# Substitutions in a nanobody designed against Avd

The target is the bacterial diversity-generating retroelement protein Avd.

Target sequence: MVELSRMEVRADDVIQYGYIAVKQFPKSEKFVLATRITDTMWELAALISSAIDAQYNSDKIKLMKEADRELRKLRIMVRNSMKLGFLPFKKYEHWSKLNDELGRMIGAWMRQISNRKG

Starting nanobody, numbered sequentially along the chain: QVQLQESGGGTVQPGGSLKLSCSAAPELYRRASAFGWFRQAPGQEREFVAGIIVKIDLTYYADSVKGRFTISRDNAMNAVYLQMNSVKAEDTAVYYCAAVVIVRTRTEQYAEIYWGQGTQVTVSS

Backbone model:
């Protein structure tokens, strides 16, 4: 069973670690990618917050599917950051772990809602 | 229509100071996720100088200007500034203001960059 408070905490963990990561990007060449990553992380948090606040399960599922799509975009940018040499492998590995855990929680929560409806 | 307009360029002595301004159209200023300054010297590619990510107020600087230049914003004026201190001959270039707008679809996310016309900065004895 996935608690909504644990999912919010994991989303916060993703954002907090992402903030640390983008601060460490080499400053002269990576500004646009840092901007894209930051925008995606805040959209992801907003979608999760909206899904938790939504009244109807169909809206919750729709918003969580949108959150899952944003998380996939984030994974791509994080991987590219490592491949381009902007992000050390250890930080990439930790950030990826947080992202994967959030993705599993989003999926589990959607299944919980669907099973209740039958 | 003009979306970004730079001003404040001119001639300055080595070691001197100069402040560049960038006025953004109100709609673009509201949409932008980041603002930046870039520069281009004759025969060279345009290079990043300084940037600011709006949501978290995080600034970035090229190594060549770190400690000498400062980027800032004035939300009331829809303006972005570049304070240039301790200027050097290698700072001579056309300086461009940029606004970064994130375009989002269901499957894609990418940056569109809006550019100003540029303002000449010349560092000479």
């Amino acid at each position: 069973m996935v608690e909504l408070s644990r999912m919010e905490v994991r989303a916060d963990d993703v954002i907090q670690y992402g903030y640390i990561a983008v601060k460490q990007f080499p400053k002269s060449e990576k500004f646009v990618l840092a901007t894209r990553i930051t925008d995606t992380m805040w959209e992801l948090a907003a979608l999760i917050s909206s899904a938790i606040d939504a009244q109807y399960n169909s809206d919750k599922i729709k918003l969580m599917k949108e959150a899952d799509r944003e998380l996939r975009k984030l994974r791509i940018m994080v991987r590219n950051s490592m491949k381009l040499g902007f992000l050390p492998f250890k930080k990439y590995e930790h950030w990826s772990k947080l992202n994967d855990e959030l993705g599993r929680m989003i999926g589990a929560w959607m299944r919980q809602i669907s099973n209740r409806k039958g | 229509q003009v979306q970004l307009q730079e001003s404040g360029g001119g001639t300055v002595q080595p070691g001197g100071s100069l402040k560049l301004s960038c006025s953004a159209a109100p709609e673009l200023y509201r949409r932008a996720s980041a603002f930046g300054w870039f520069r281009q010297a004759p025969g060279q590619e345009r290079e990043f100088v300084a940037g600011i990510i709006v949501k978290i107020d995080l600034t970035y600087y090229a190594d060549s200007v770190k400690g000498r230049f400062t980027i800032s914003r004035d939300n009331a004026m829809n303006a972005v500034y570049l304070q240039m201190n301790s200027v050097k001959a290698e700072d001579t270039a056309v300086y461009y203001c940029a606004a970064v707008v994130i375009v989002r679809t269901r499957t894609e996310q990418y940056a569109e960059i809006y550019w100003g016309q540029g303002t000449q900065v010349t560092v000479s004895s």

All structures and effects on binding here are computed predictions, not measurements.

## CDR3 and CDR1 around Avd's Arg36 and Asp39

The R104S/R106G/Q109D mutant is predicted to interact far more weakly than the starting nanobody, our initial baseline. In that baseline, the binder's Arg104 forms salt bridges with Avd's Asp39 and Glu70, and its Gln109 hydrogen-bonds to Avd's Arg36 and Thr40. Binder Arg106 lies near the similarly charged Arg69 of the target. The mutant cannot be placed reliably on Avd, so its contacts are unknown. Removing positive charge and adding an acid beside an acidic patch is a plausible cause, but no single substitution can be blamed.

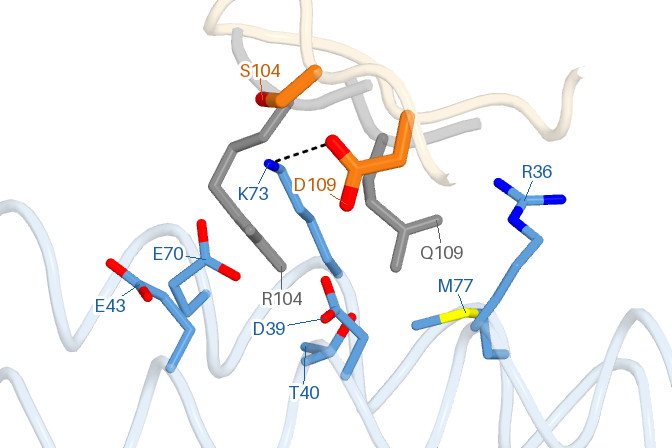
Q109D and R104S near Avd's Arg36, Asp39, Thr40 and Glu70, with old side chains gray, new ones orange and target residues blue. Throughout, dashed lines are the polar contacts of just the one model drawn; the description keeps to bonds found in a majority of the models.

S33R/F35L/Q109N is modelled as a stronger binder and becomes the baseline. In CDR1, Ser33 only grazes the target, whereas the longer, positive Arg33 forms a salt bridge with Avd's Asp39. Binder position 35 stays at the fringe of Avd's Phe31. In CDR3, the shorter amide of Asn109 keeps a backbone hydrogen bond to Avd's Arg36 and a bond to Thr40, trading its other Arg36 contacts for bonds to Glu70 and Lys73. The new polar contacts probably outweigh the losses nearby, such as the backbone bond from binder Glu108 to target Lys73, though the credit cannot be divided.

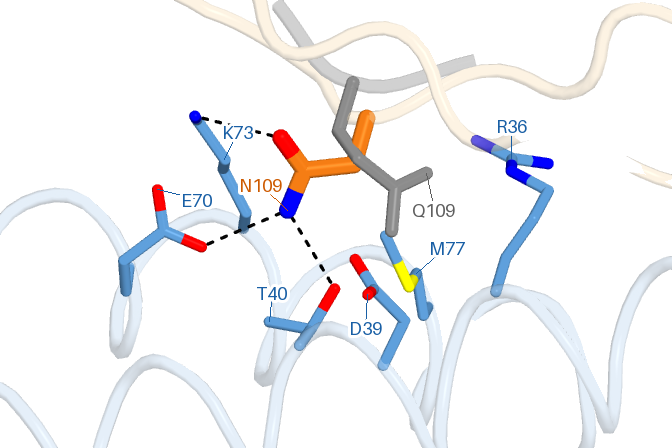
Q109N among Avd's Arg36, Thr40, Glu70 and Lys73.

## CDR2 beside Avd's Thr35

In silico, I53Q improves affinity over the baseline, and it is carried forward. The binder's Ile53 rests against Avd's Phe31, Ala34, Thr35 and Thr38. Glutamine instead hydrogen-bonds to Thr35 and to the backbone of Avd's Lys30, suggesting that this seemingly greasy site has polar groups worth satisfying. Some neighbouring packing is lost, but binder Val100 gains contact with target Phe31, and binder Phe48 and Asp63 engage target Lys27.

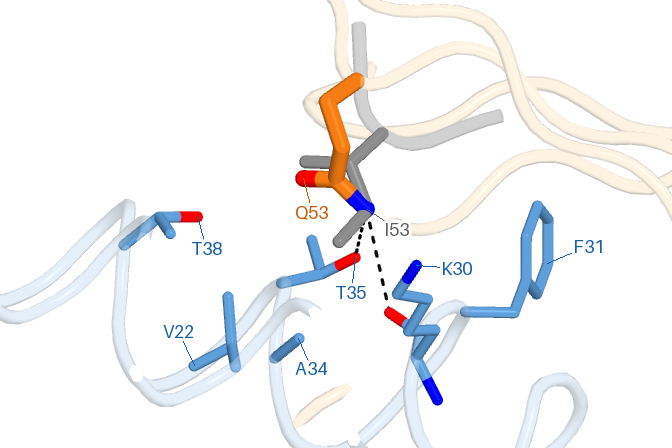
I53Q with Avd's Lys30, Phe31, Ala34, Thr35 and Thr38.

## The edges of the interface

R106G on its own is expected to bind more weakly than the baseline, so the arginine stays. This CDR3 residue sits close to Avd's Arg69, and glycine removes the apparent repulsion while leaving only faint contact with target Arg69 and Lys73. The contacts do not explain the decline. Glycine may make the loop more flexible and therefore costlier to order on binding.

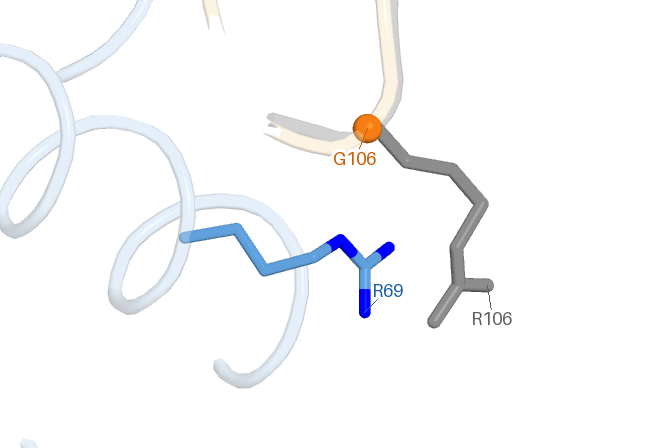
R106G beside Avd's Arg69.

A32S is likely detrimental to binding in the model and is dropped. Neither alanine nor serine makes lasting contact with Avd from this CDR1 position, so the effect is presumably indirect. Although some packing is gained elsewhere, binder Gln53 loses its hydrogen bond to target Thr35, and binder Phe48 and Lys55 come away from target Lys27 and Trp42, respectively.

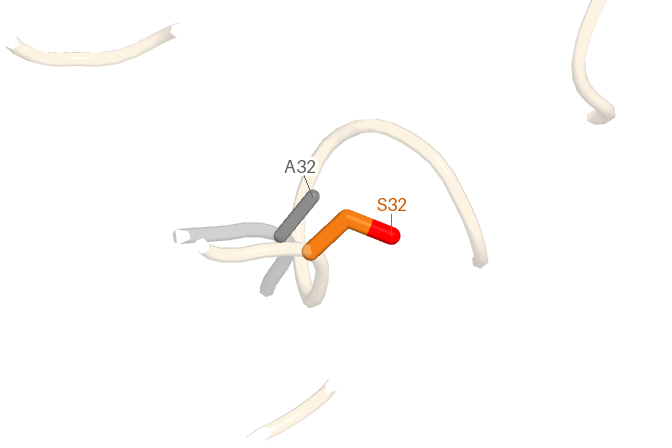
A32S, with no target residue near enough to draw.

Once L35I is made, the predicted interaction is undermined, and the baseline keeps Leu35. Both isomers merely brush Avd's Phe31, yet the binder loses the same Gln53, Phe48 and Lys55 contacts as with A32S. Isoleucine branches closer to the backbone, which may shift CDR1 and its neighbours.

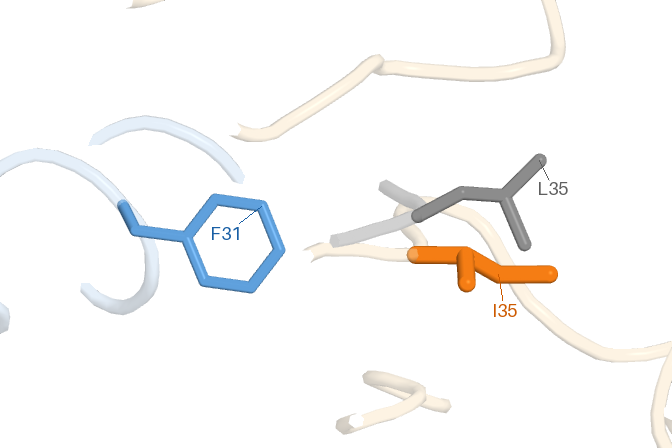
L35I next to Avd's Phe31.

The computed interaction gains strength with L58D, which joins the baseline. By this stage Leu58 in CDR2 has no stable partner on the target, while aspartate forms a salt bridge with Avd's Lys30. The bridge from binder Asp63 to target Lys27 disappears, but turning an idle hydrophobic side chain into a complementary charge appears to be worth that price.

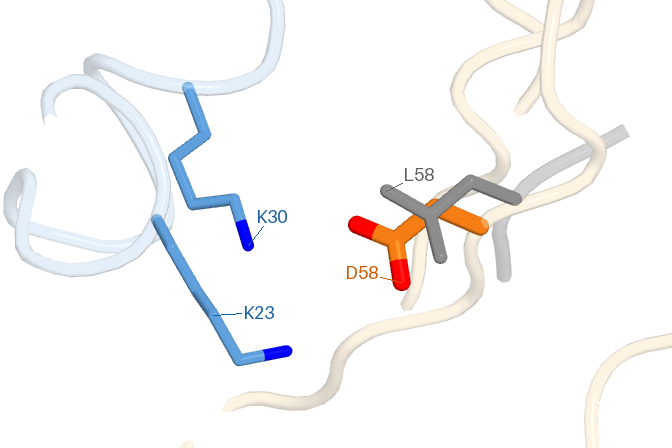
L58D with Avd's Lys23 and Lys30.

## The loops along Avd's helices

I102S/N109S/I113F is predicted to be a far weaker binder than the baseline and is discarded. All of these positions lie in CDR3. Ile102 covers Avd's Thr35, Arg36 and Asp39, binder Ile113 leans on target Val32, and binder Asn109 ties target Arg36 and Thr40 to Glu70 and Lys73. No dependable bound structure emerges for the mutant. The serines may be too small to maintain these contacts and the phenylalanine too bulky, but their effects cannot be separated.

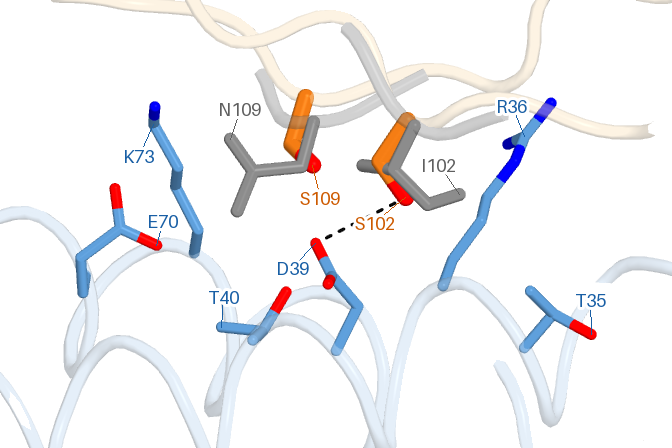
N109S and I102S facing Avd's Thr35, Arg36, Asp39, Thr40, Glu70 and Lys73.

In silico, affinity declines sharply with R33K/T105I/N109G, leaving the baseline unchanged. The binder's Lys33 preserves the salt bridge to Avd's Asp39, so suspicion falls on CDR3. There, Ile105 lacks the backbone hydrogen bond that threonine makes to target Lys73. Binder Gly109 retains its backbone bond to Avd's Arg36 but has no side chain to reach Thr40, Glu70 or Lys73. Binder Arg104 also loses its bridge to target Glu43. The combined erosion of this polar network probably accounts for the drop.

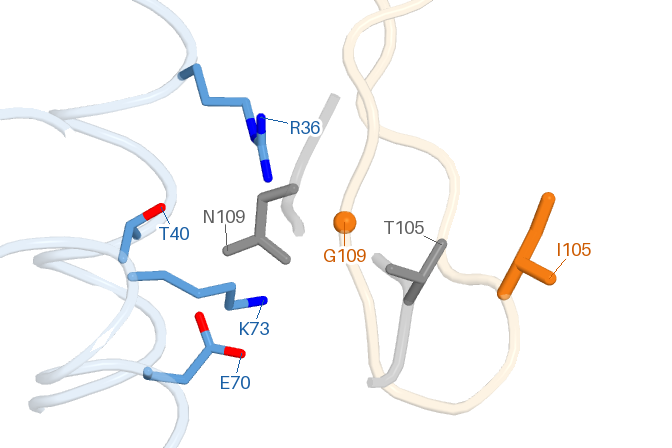
N109G and T105I near Avd's Arg36, Thr40, Glu70 and Lys73.

Y60K/I102V/Y110F is expected to bind far more weakly than the baseline and is not kept. In CDR2, Tyr60 lies against Avd's Lys30 and hydrogen-bonds to the Phe31 backbone, whereas lysine turns to Avd's Lys23. The binder's Gln53 and Asp58 also let go of target Lys30. In CDR3, Val102 touches only Avd's Asp39, and position 110 remains marginal with either ring. Disruption around Lys30 is a reasonable explanation, although this mutant does not isolate it.

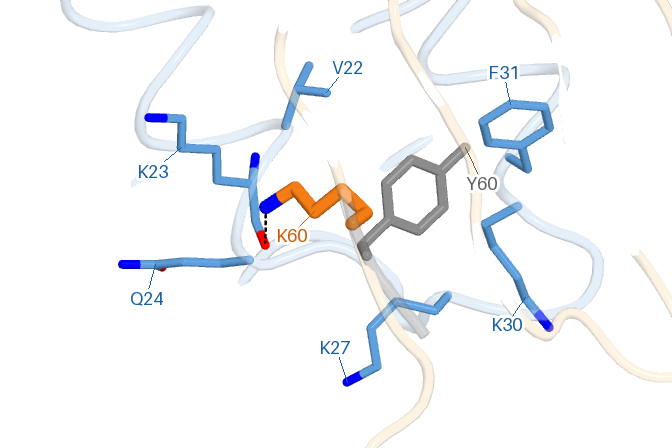
Y60K among Avd's Lys23, Lys27, Lys30 and Phe31.

I102V alone is predicted to be roughly neutral for binding, and Ile102 stays. One carbon smaller, valine still meets Avd's Thr35 and Asp39 but misses Arg36, which also loses its salt bridge to binder Glu108. Because this trimming is tolerated, the previous mutant's decline probably stems from its other substitutions or from the combination.

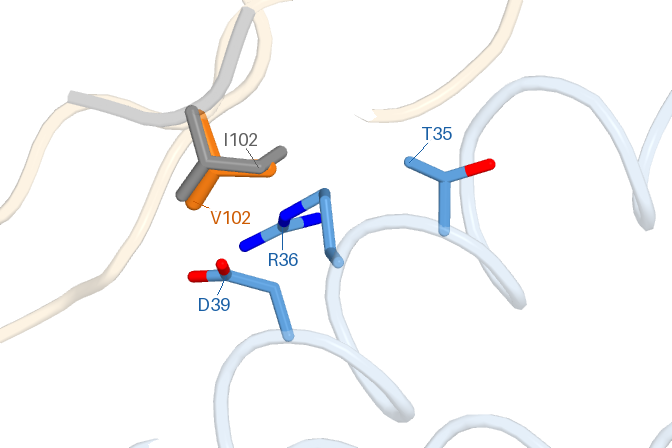
I102V against Avd's Thr35, Arg36 and Asp39.

## CDR2 from Avd's Lys30 to Trp42

With Y60N, the modelled interaction weakens, so the baseline retains tyrosine. Asparagine still contacts Avd's Lys30 but makes no hydrogen bond to the Phe31 backbone, and a restored bridge from binder Asp63 to target Lys27 does not compensate. Both lysine and asparagine lose that backbone bond, suggesting that tyrosine's long, rigid ring holds its hydroxyl where it is needed.

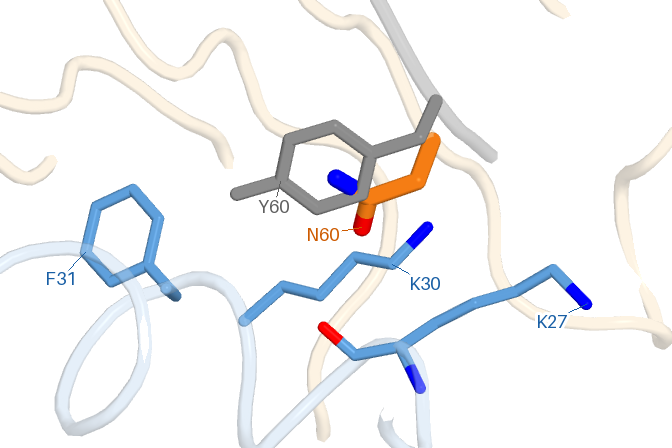
Y60N with Avd's Lys27, Lys30 and Phe31.

The K55R mutant keeps about the baseline's computed binding strength and is not adopted. Lysine and arginine both lie against Avd's Trp42, and arginine adds a salt bridge to Avd's Asp39. That acid already pairs with the binder's Arg33 and Arg104, so another positive partner may have little to offer.

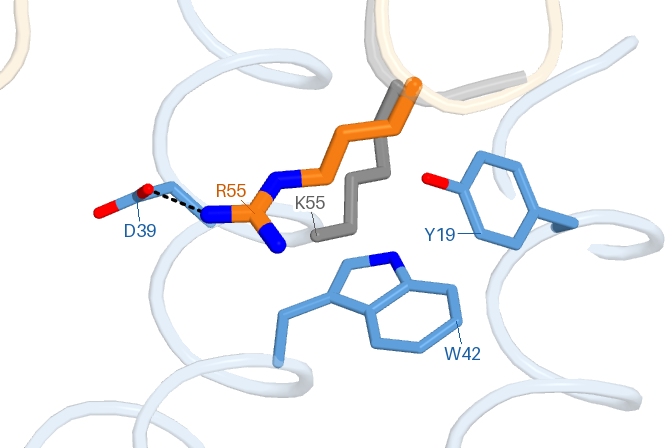
K55R near Avd's Tyr19, Asp39 and Trp42.

## CDR1 against Avd's Phe31

A34S is predicted to bind much like the baseline, which keeps Ala34. Serine preserves alanine's packing against Avd's Phe31 and Thr35 and adds a hydrogen bond to the threonine. The new bond may only repay the cost of stripping water from the hydroxyl.

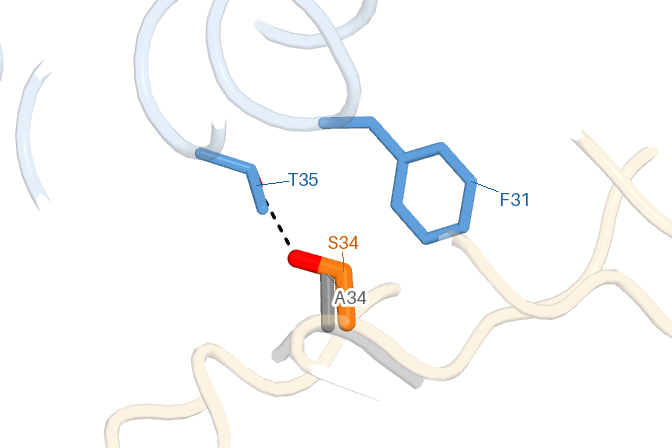
A34S beside Avd's Phe31 and Thr35.

In silico, G36Y lowers affinity greatly, and Gly36 is retained. Glycine scarcely reaches Avd's Phe31, while tyrosine presses against it and hydrogen-bonds to Avd's Thr35. However, binder Ala34 loses contact with Phe31, and binder Gln53 and Asp58 lose their hold on target Lys30. The large ring seems to act as a wedge, making its own contacts at the expense of its neighbours'.

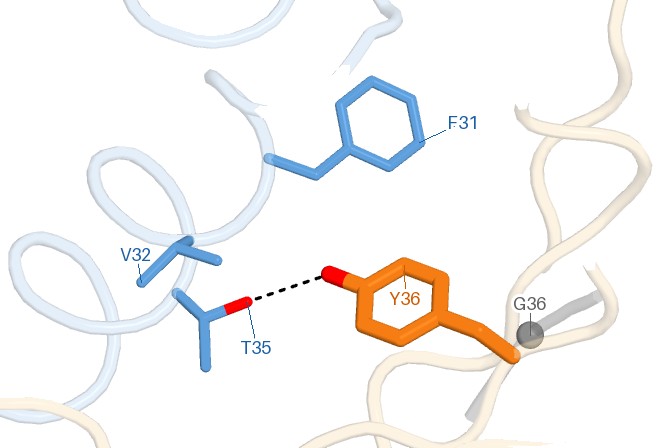
G36Y with Avd's Phe31, Val32 and Thr35.

## The whole interface

The best design carries S33R/F35L/I53Q/L58D/Q109N. It is predicted to bind far better than the starting nanobody, and its interface is modelled with confidence.

Final sequence: QVQLQESGGGTVQPGGSLKLSCSAAPELYRRARALGWFRQAPGQEREFVAGIQVKIDDTYYADSVKGRFTISRDNAMNAVYLQMNSVKAEDTAVYYCAAVVIVRTRTENYAEIYWGQGTQVTVSS

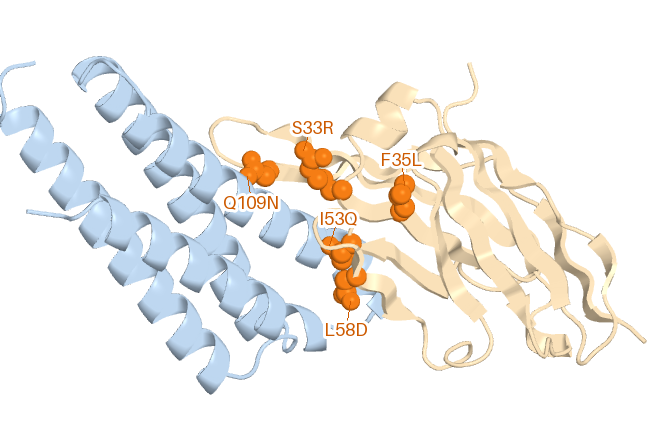
The final complex, with Avd pale blue, the nanobody pale orange and side chains that differ from the start as orange spheres.

The predictions favor positive side chains facing Avd's acidic patch: binder Arg33 pairs with target Asp39, and binder Arg104 with target Asp39, Glu43 and Glu70. Beside them, an asparagine at binder position 109 links target Arg36, Thr40, Glu70 and Lys73. These preferences are inferred from mutants with several substitutions.

Single substitutions give firmer support around Avd's Lys30 and Phe31, where the predictions favor a binder with glutamine at 53, aspartate at 58 and tyrosine at 60. Target Phe31 is also the hydrophobic centre, surrounded by the binder's Ala34, Phe38, Phe48, Ala98 and Val100. The binder has some latitude for alanine or serine at 34, lysine or arginine at 55, and isoleucine or valine at 102.

The predictions argue against a bulky residue at binder position 36, glycine at 106 and stripping several CDR3 contacts at once. They also favor keeping the binder's Ala32 and Leu35, where even conservative changes reduce modelled binding despite little direct contact with Avd.